Student: The target is a Sel1 repeat family protein from Plectus sambesii, possibly a single domain of it: MYGMGKGVPQSDEEAVKWSRKAAEQGYAEAQFIMGMMYQEGKGVPQSDEEAVKWYKKAAGQGLAEAQANLGVMYQNGQGVPRSDEEAVKWYKKAAGQGLAEAQAYLALINMEKPGDQ

The starting binder is a nanobody, numbered sequentially along its chain: DVQLVESGGGLVQPGGSLRLSCAASGDISSSKGMGWYRQAPGKQRELVATIFKNGGIYYADSVKGRFTISRDNAKNTVYLQMNSLRPEDTAVYYCNAIYVSRGRPPRFYWGQGTLVTVSS

A model of the two together, with the target as the first chain:
Amino acid sequence: MYGMGKGVPQSDEEAVKWSRKAAEQGYAEAQFIMGMMYQEGKGVPQSDEEAVKWYKKAAGQGLAEAQANLGVMYQNGQGVPRSDEEAVKWYKKAAGQGLAEAQAYLALINMEKPGDQ
Amino acid sequence: DVQLVESGGGLVQPGGSLRLSCAASGDISSSKGMGWYRQAPGKQRELVATIFKNGGIYYADSVKGRFTISRDNAKNTVYLQMNSLRPEDTAVYYCNAIYVSRGRPPRFYWGQGTLVTVSS
């Protein structure tokens, strides 16, 4: 948008450096960001397995967005074996915290899996 | 990347009807679904209805039989027909679009909201 090709910051690499430092200190939001950066390969080589590791840390600390994204990784079998059961578990935790996105993910998976428990 | 514009809210008496519209601009073709949420004062935003790319439709129990979601793909527009409105349907209604793909984290886009007031 601005000043293309001229002194443009290495924003992905800089974002990873900042986020990794905070994530290693245990900040759940930074752990979530690290998960997203690995999933997209932004500033780090793309890896669904690494994304899941970071999402698990943030989700384990109760961050609803990470719980929802971890659910999606299970539903798609990305970085973990595919499991609708695990996906639903994590979606319910996120939706239980009021996360609107998780409500839609739970609705979608229930339509694709008749007889859901 | 995607912009959502709601319209059709207003003041209506109990038992009345309203039709909400949500026009999407930008690339909606890869969206997993579009839907409506609502937020009453002091409450969490709750899912009302969603129409998914695969054709599946979800309704919250509180609106089943009264609300109908539909989509006009040519206009990139989603509608919510709300019949038999009750005071408890009073809320700001938000349109959303859902993006889920293997190469990117999930993304949600939200409109600005449109107020529906059901009151005598």
């Amino acid at each position: 948008m601005y000043g293309m090709g001229k002194g443009v910051p290495q924003s992905d690499e800089e974002a990873v450096k900042w986020s990794r430092k905070a994530a290693e200190q245990g900040y759940a939001e930074a752990q979530f960001i690290m998960g997203m950066m690995y999933q997209e390969g932004k500033g780090v080589p793309q890896s669904d397995e690494e994304a899941v590791k970071w999402y698990k840390k943030a989700a384990g600390q109760g961050l609803a967005e990470a719980q929802a994204n971890l659910g999606v990784m299970y539903q798609n079998g990305q970085g973990v074996p595919r499991s609708d059961e695990e996906a639903v578990k994590w979606y319910k935790k996120a939706a239980g915290q009021g996360l609107a996105e998780a409500q839609a993910y739970l609705a979608l998976i229930n339509m694709e899996k008749p007889g859901d428990q | 990347d995607v912009q959502l514009v709601e319209s059709g809210g207003g003041l209506v008496q109990p038992g009345g009807s309203l039709r909400l519209s949500c026009a999407a601009s930008g690339d909606i073709s890869s969206s997993k679904g579009m839907g409506w949420y609502r937020q009453a004062p002091g409450k969490q935003r709750e899912l009302v209805a969603t129409i998914f790319k695969n054709g599946g439709i979800y309704y919250a129990d509180s609106v089943k039989g009264r609300f109908t979601i539909s989509r006009d793909n040519a206009k990139n527009t989603v509608y919510l027909q709300m019949n038999s409105l009750r005071p408890e349907d009073t809320a700001v209604y938000y349109c959303n679009a859902i993006y889920v793909s293997r190469g990117r984290p999930p993304r949600f886009y939200w409109g600005q909201g449109t107020l529906v007031t059901v009151s005598s």

How does it sit?

Tutor: Mostly against the target's helices. CDR3 residues P105, P106 and F108 cover a surface that includes target Q39, N69, V72 and Y105. CDR2 residues F52 and Y58 rest on target A107 and M111, while framework Y37, R45 and L47 hydrogen-bond around target A100 and Q103. All structures and outcomes here are model predictions, with no experimental check.

Student: What does P105F in CDR3 do?

Tutor: It comes out far behind the start in the prediction. The proline lies against target M36, Q39 and E40; with phenylalanine, the model cannot place the binder reliably. This loop, as it stands, may not accommodate the ring.

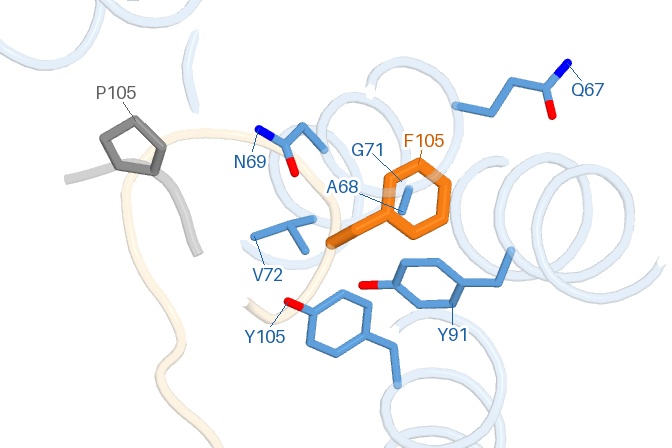
P105F overlaid on the earlier pose near target N69, V72 and Y105, with the old side chain gray, the new one orange and target residues blue. Throughout, dashed lines are the polar contacts of just the one model drawn; a bond that most other predictions lack is treated as absent in the text.

Student: And P105G?

Tutor: It is also far inferior by the score, with no dependable pose. Glycine removes the proline's contact surface and its backbone restraint, and either loss could matter.

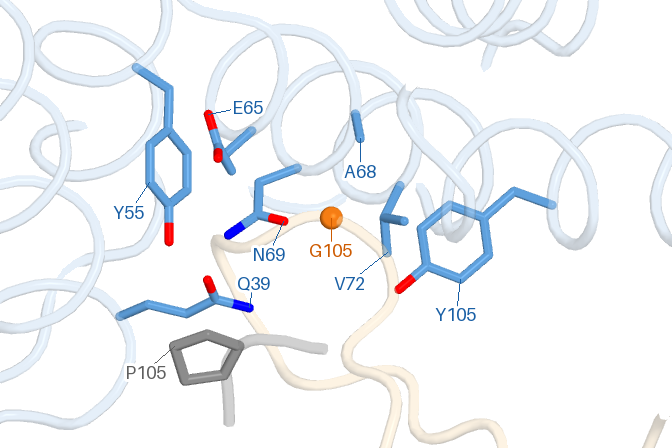
P105G overlaid on the earlier pose near target Q39, N69 and V72.

Student: What about I57T/Y58E/P105F?

Tutor: A large drop in affinity is expected. Binder I57 only grazes target M111, but Y58 covers both A107 and M111, a nonpolar patch. No convincing complex emerges, and since P105F does that alone, the CDR2 mutations cannot be judged.

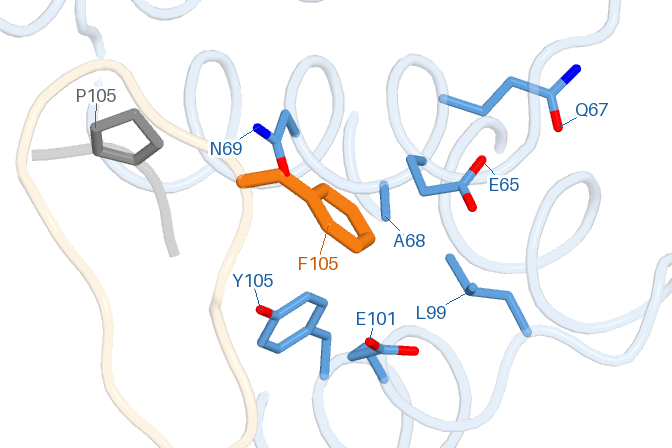
P105F overlaid on the earlier pose near target A68, N69 and Y105.

Student: How does F52Y/R102F/F108Y fare?

Tutor: It falls far behind in the prediction. Two contacting phenylalanines gain hydroxyls, and binder R102 loses the side chain that hydrogen-bonds to the backbone of target N76. The pose is too uncertain to show which matters.

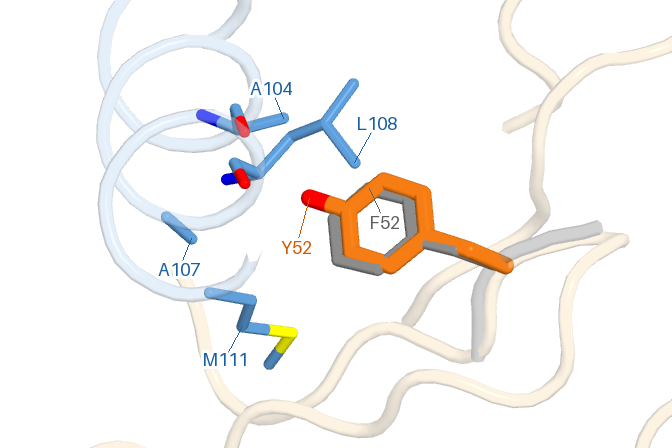
F52Y overlaid on the earlier pose near target A107, L108 and M111.

Student: And P105S/P106F/F108Y?

Tutor: By the score it is far inferior, again without a trustworthy placement. Losing both prolines may loosen the stretch of CDR3 that meets target Q39, N69 and V72, though F108Y could contribute.

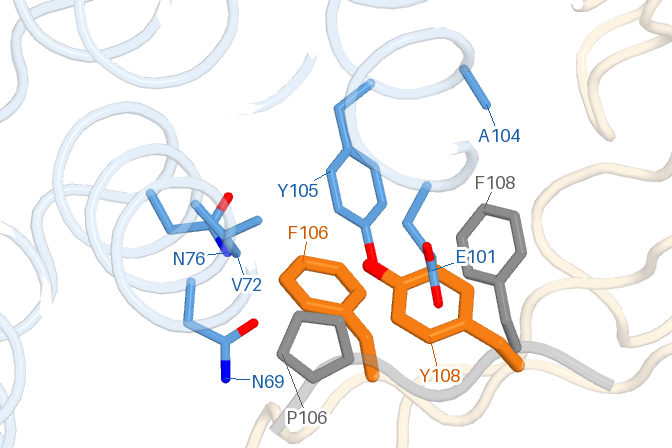
P106F and F108Y overlaid on the earlier pose near target V72, E101 and Y105.

Student: What happens with F52A/G56N in CDR2?

Tutor: The pair comes out ahead in the prediction and becomes the current lead. Alanine keeps only light contact with target L108 and M111, but N56 now rests on M111 and hydrogen-bonds to its backbone, where glycine hardly reached. Binder K32 gains a salt bridge to target E112, and binder I98 meets target Y105. Removing the ring may let the loop settle, but neither mutation is isolated.

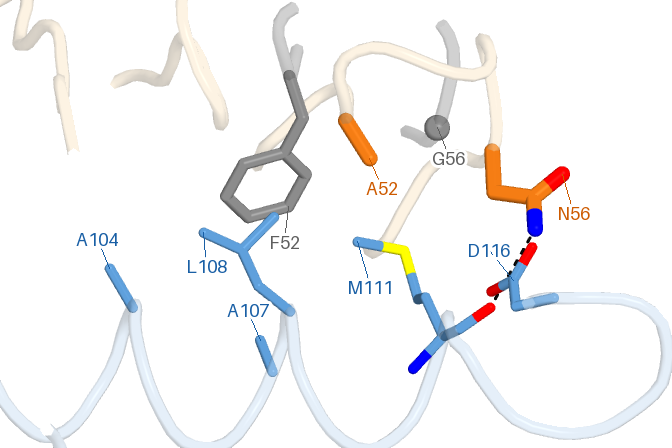
F52A and G56N beside target A107, L108 and M111.

Student: Building on that, A52V/G103N?

Tutor: It is inferior to the current lead by the score. Valine sits more firmly on target L108, binder R102 gains a backbone hydrogen bond to target Q78, and asparagine, like the glycine, only skims target Q39. These contacts don't explain the decline.

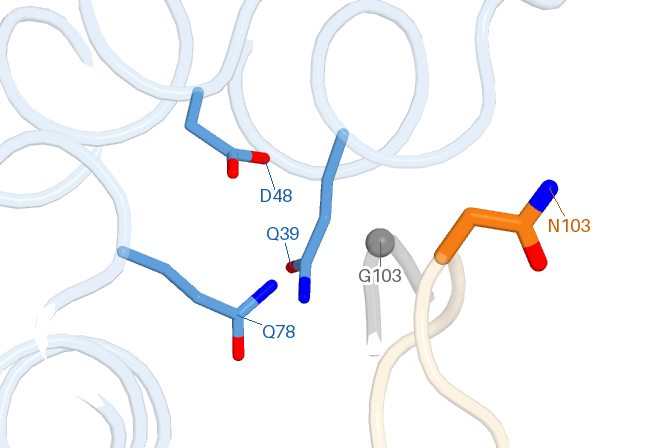
G103N near target Q39 and Q78.

Student: What of N54K/P105I/P106G?

Tutor: These mutations are expected to reduce affinity. Binder N54's hydrogen bond to target D116 disappears, as does R104's backbone bond to target Q39. Isoleucine reaches target N69, but glycine gives up the proline's contact with target V72. Any of those losses could outweigh the new contacts made by binder I98 and V100.

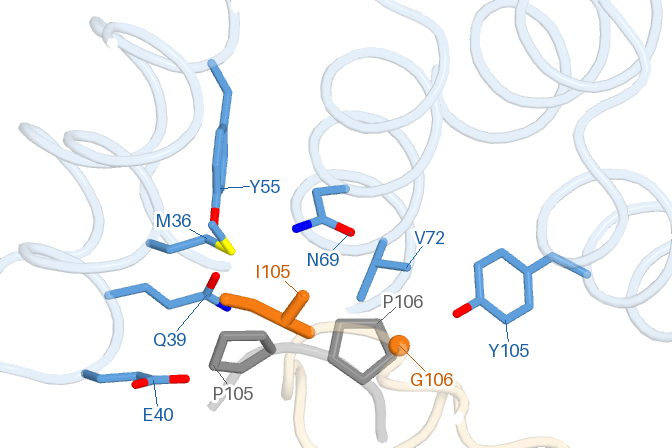
P105I and P106G near target Q39, N69 and V72.

Student: And G103S/P106L/F108V?

Tutor: That design trails in the prediction. Serine makes little contact, leucine trades target V72 for Y105 and a backbone bond to N69, and valine keeps target E101 but loses A104. Framework Y37 and L47 also lose their hydrogen bonds, so the CDR3 changes may disturb the wider fit.

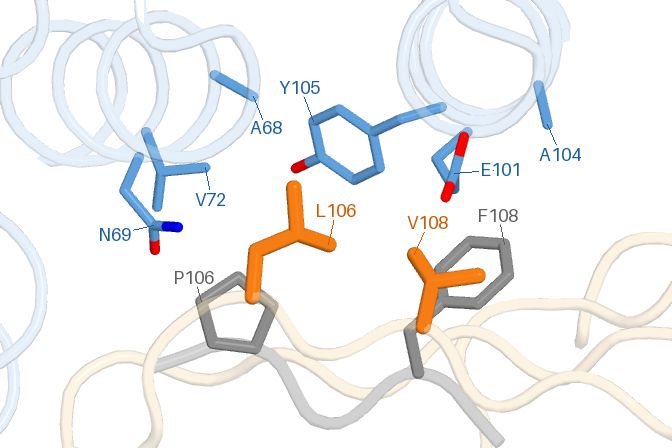
P106L and F108V near target V72, E101 and Y105.

Student: What does T50L do?

Tutor: It is expected to enhance affinity, and is carried forward. Threonine only brushes target A107, L108 and M111, whereas leucine nestles against A104, L108 and M111. A longer, nonpolar side chain probably fills this hydrophobic patch better, enough to offset losing binder I98's contact with target Y105 and R104's bond to target Q39.

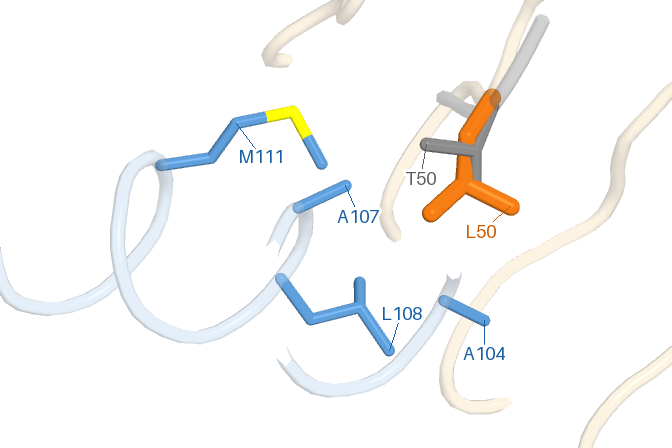
T50L among target A104, L108 and M111.

Student: How about G103S/R104G/P105F?

Tutor: It is superior by the score and becomes the current lead. Positions 103 and 104, previously in faint contact, now make backbone hydrogen bonds to target Q78 and N76, respectively. F105 spreads over target Q39, N69, V72 and M73, a largely nonpolar surface suited to a ring. P105F alone fares badly in the starting design, so context matters: glycine may let the loop bend to seat the ring, though the CDR2 mutations could also help.

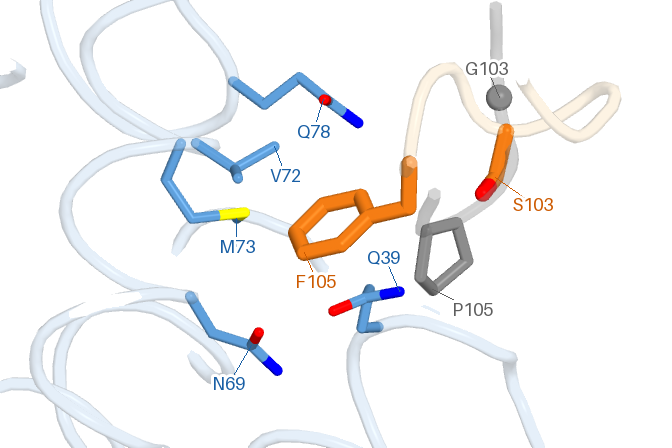
P105F and G103S near target V72, M73 and Q78, with the old binder overlaid on the new pose.

Student: What about R107P?

Tutor: It lands far behind in the prediction. The arginine has no stable target contact, and proline just grazes target E101, yet the whole pose moves. Binder K32 loses target L108 and E112, and Y37 loses its bond to target A100. Proline probably forces an unsuitable backbone shape on CDR3.

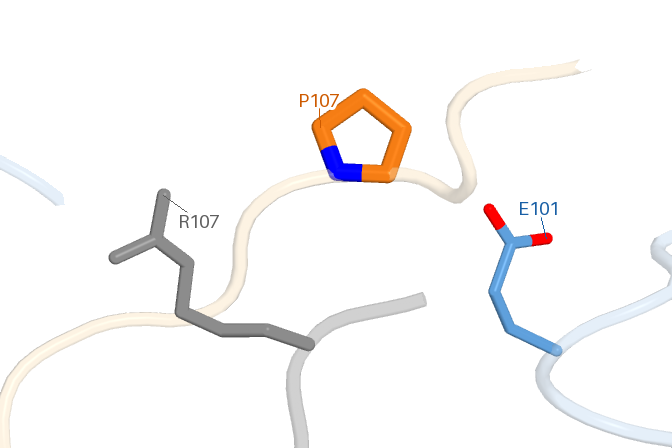
R107P near target E101, with the old binder overlaid on the new pose.

Student: And L50T/Y58E/F108V?

Tutor: Affinity is expected to fall sharply. Each side chain covers less: position 50 loses target A104 and L108, position 58 loses A107, and position 108 loses A104. Framework Q44 and R45 lose hydrogen bonds too. Thinner nonpolar coverage is a plausible cause, and L50T undoes an earlier gain.

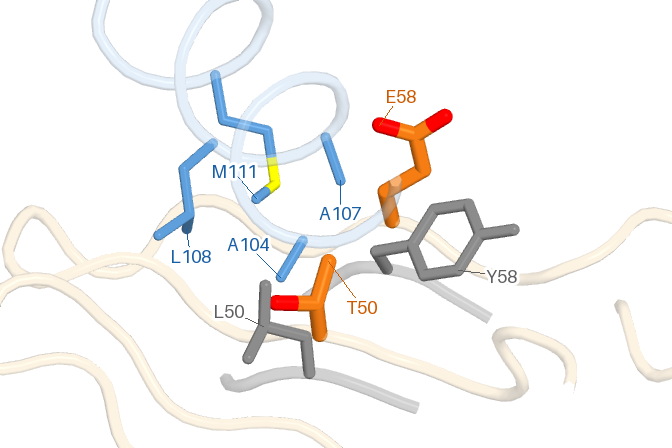
L50T and Y58E beside target A104, A107, L108 and M111.

Student: How does I57T/P106L do?

Tutor: It is far inferior by the score. Position 57 skims target M111 either way. Leucine gains a backbone bond to target Y105 but leaves V72, while binder G104 loses its bond to target N76 and F108 loses target Y105. That suggests CDR3 sits less well.

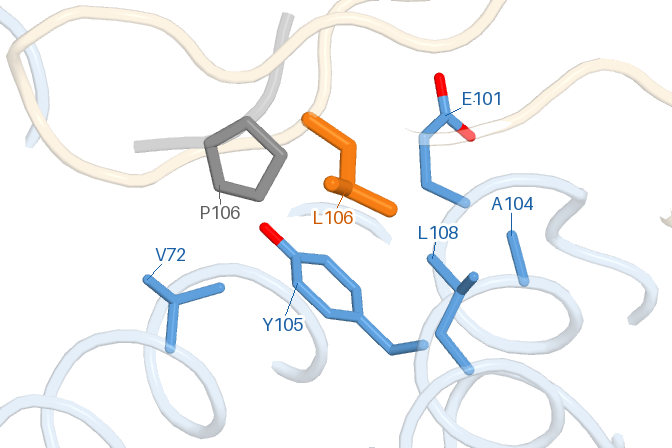
P106L near target V72, Y105 and L108.

Student: What about Y58L/I98Q/F108M?

Tutor: The prediction puts it far behind. Glutamine gains contact with target Y105, but leucine loses target A107 and methionine loses target A104. Binder K32 and L47 shed contacts as well. The aromatic rings may cover these small alanines better, though the mutations can't be separated.

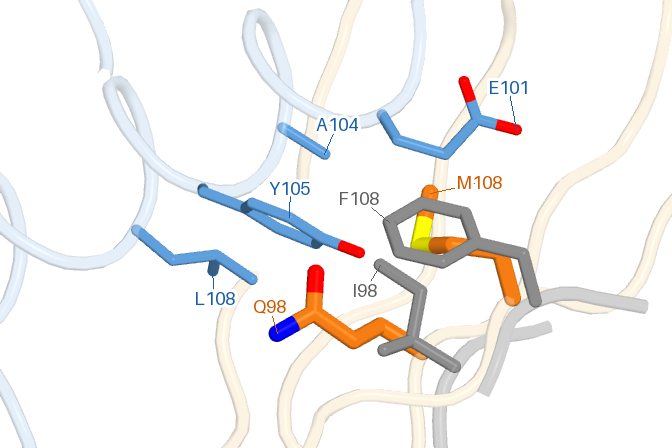
F108M and I98Q near target E101, A104 and Y105.

Student: And P106L alone?

Tutor: It is expected to reduce affinity. Leucine moves off target V72 toward A104, Y105 and L108, and the backbone bonds of binder S103 and G104 both vanish. Proline probably holds the loop in the shape those bonds need. The drop is smaller than with I57T included, so I57T seems to cost something that its own contacts don't explain.

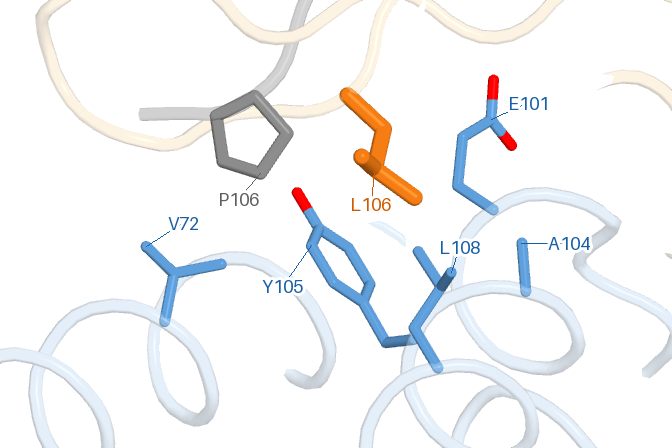
P106L beside target V72, A104, Y105 and L108.

Student: What does K32R in CDR1 do?

Tutor: It comes out about level in the prediction, so the current lead keeps lysine. Arginine preserves the contact with target L108 and the salt bridge to E112, while lying closer against E112. Either long, positive side chain appears to serve.

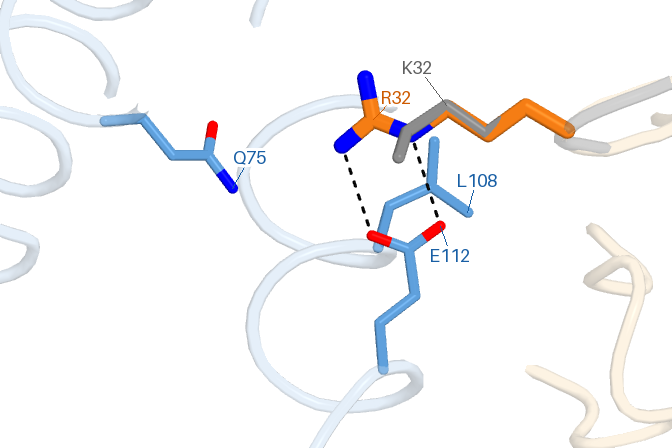
K32R beside target L108 and E112.

Student: And A52F/Y58V?

Tutor: It is far inferior by the score, and the model finds no reliable pose. The restored phenylalanine may crowd binder L50 near target M111, while valine offers much less surface to target A107 and M111 than tyrosine. Both explanations remain guesses.

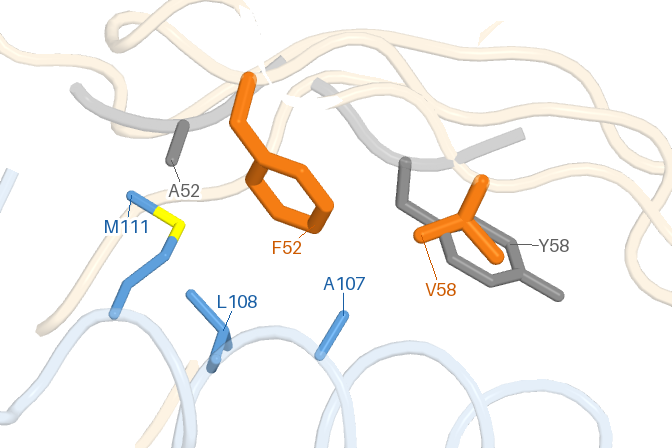
A52F and Y58V near target A107, L108 and M111.

Student: What about N56E/I98F/P106R?

Tutor: A large loss of affinity is expected. Arginine keeps target V72 and Y105 and adds hydrogen bonds to Q75 and Y91, and phenylalanine meets target L108. But glutamate, lacking asparagine's amide donor, loses the bond to target M111's backbone, and binder A52 and Y58 slip off M111. The new contacts apparently don't make up for a loosened CDR2.

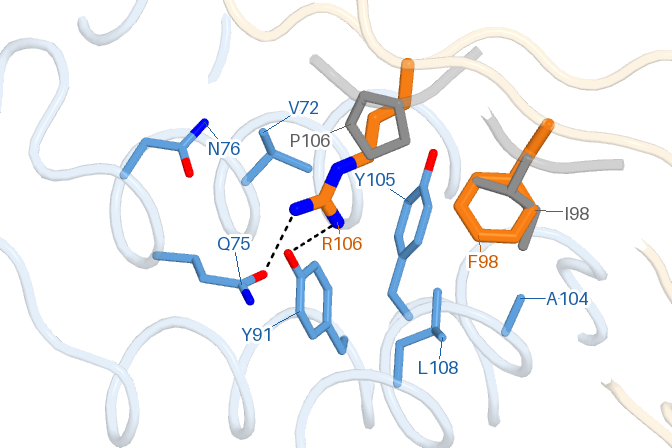
P106R and I98F near target Q75, Y91, Y105 and L108.

Student: Which design is best overall?

Tutor: The one carrying T50L/F52A/G56N/G103S/R104G/P105F. It comes out far ahead of the start in the prediction, with a confidently modelled interface.

Its sequence is: DVQLVESGGGLVQPGGSLRLSCAASGDISSSKGMGWYRQAPGKQRELVALIAKNGNIYYADSVKGRFTISRDNAKNTVYLQMNSLRPEDTAVYYCNAIYVSRSGFPRFYWGQGTLVTVSS

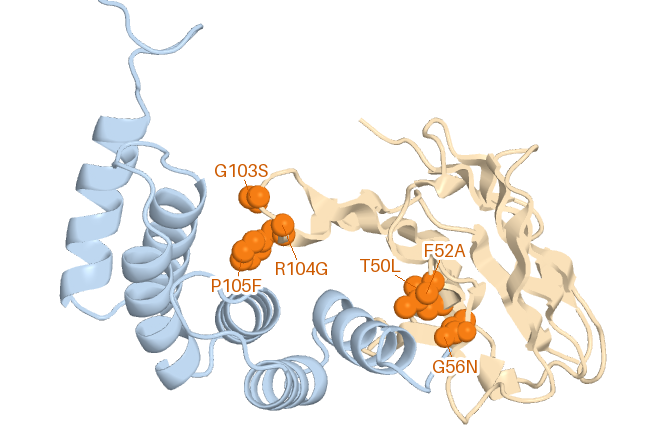
The whole final complex, with the target pale blue, the binder pale orange and side chains that differ from the start as orange spheres.

Student: So what does this target want from a binder?

Tutor: The predictions favor nonpolar coverage of target A104, A107, L108 and M111, using leucine at binder position 50, tyrosine at 58 and a small residue at 52. Asparagine at 56 bonds to target M111's backbone, and lysine or arginine at 32 pairs with target E112.

In CDR3, they favor S103, G104 and F105 together, giving backbone bonds to target Q78 and N76 and a ring over V72 and M73. P106 appears to support that shape, and F108 covers target E101, A104 and Y105. Framework Y37, Q44, R45, L47 and W110 hold the region around target Q97, A100 and Q103.

They disfavor proline at binder position 107, leucine at 106, and phenylalanine or glycine at 105 in the otherwise unchanged starting design. Replacing binder Y58 or F108 also looks risky, although that evidence comes only from combined mutations.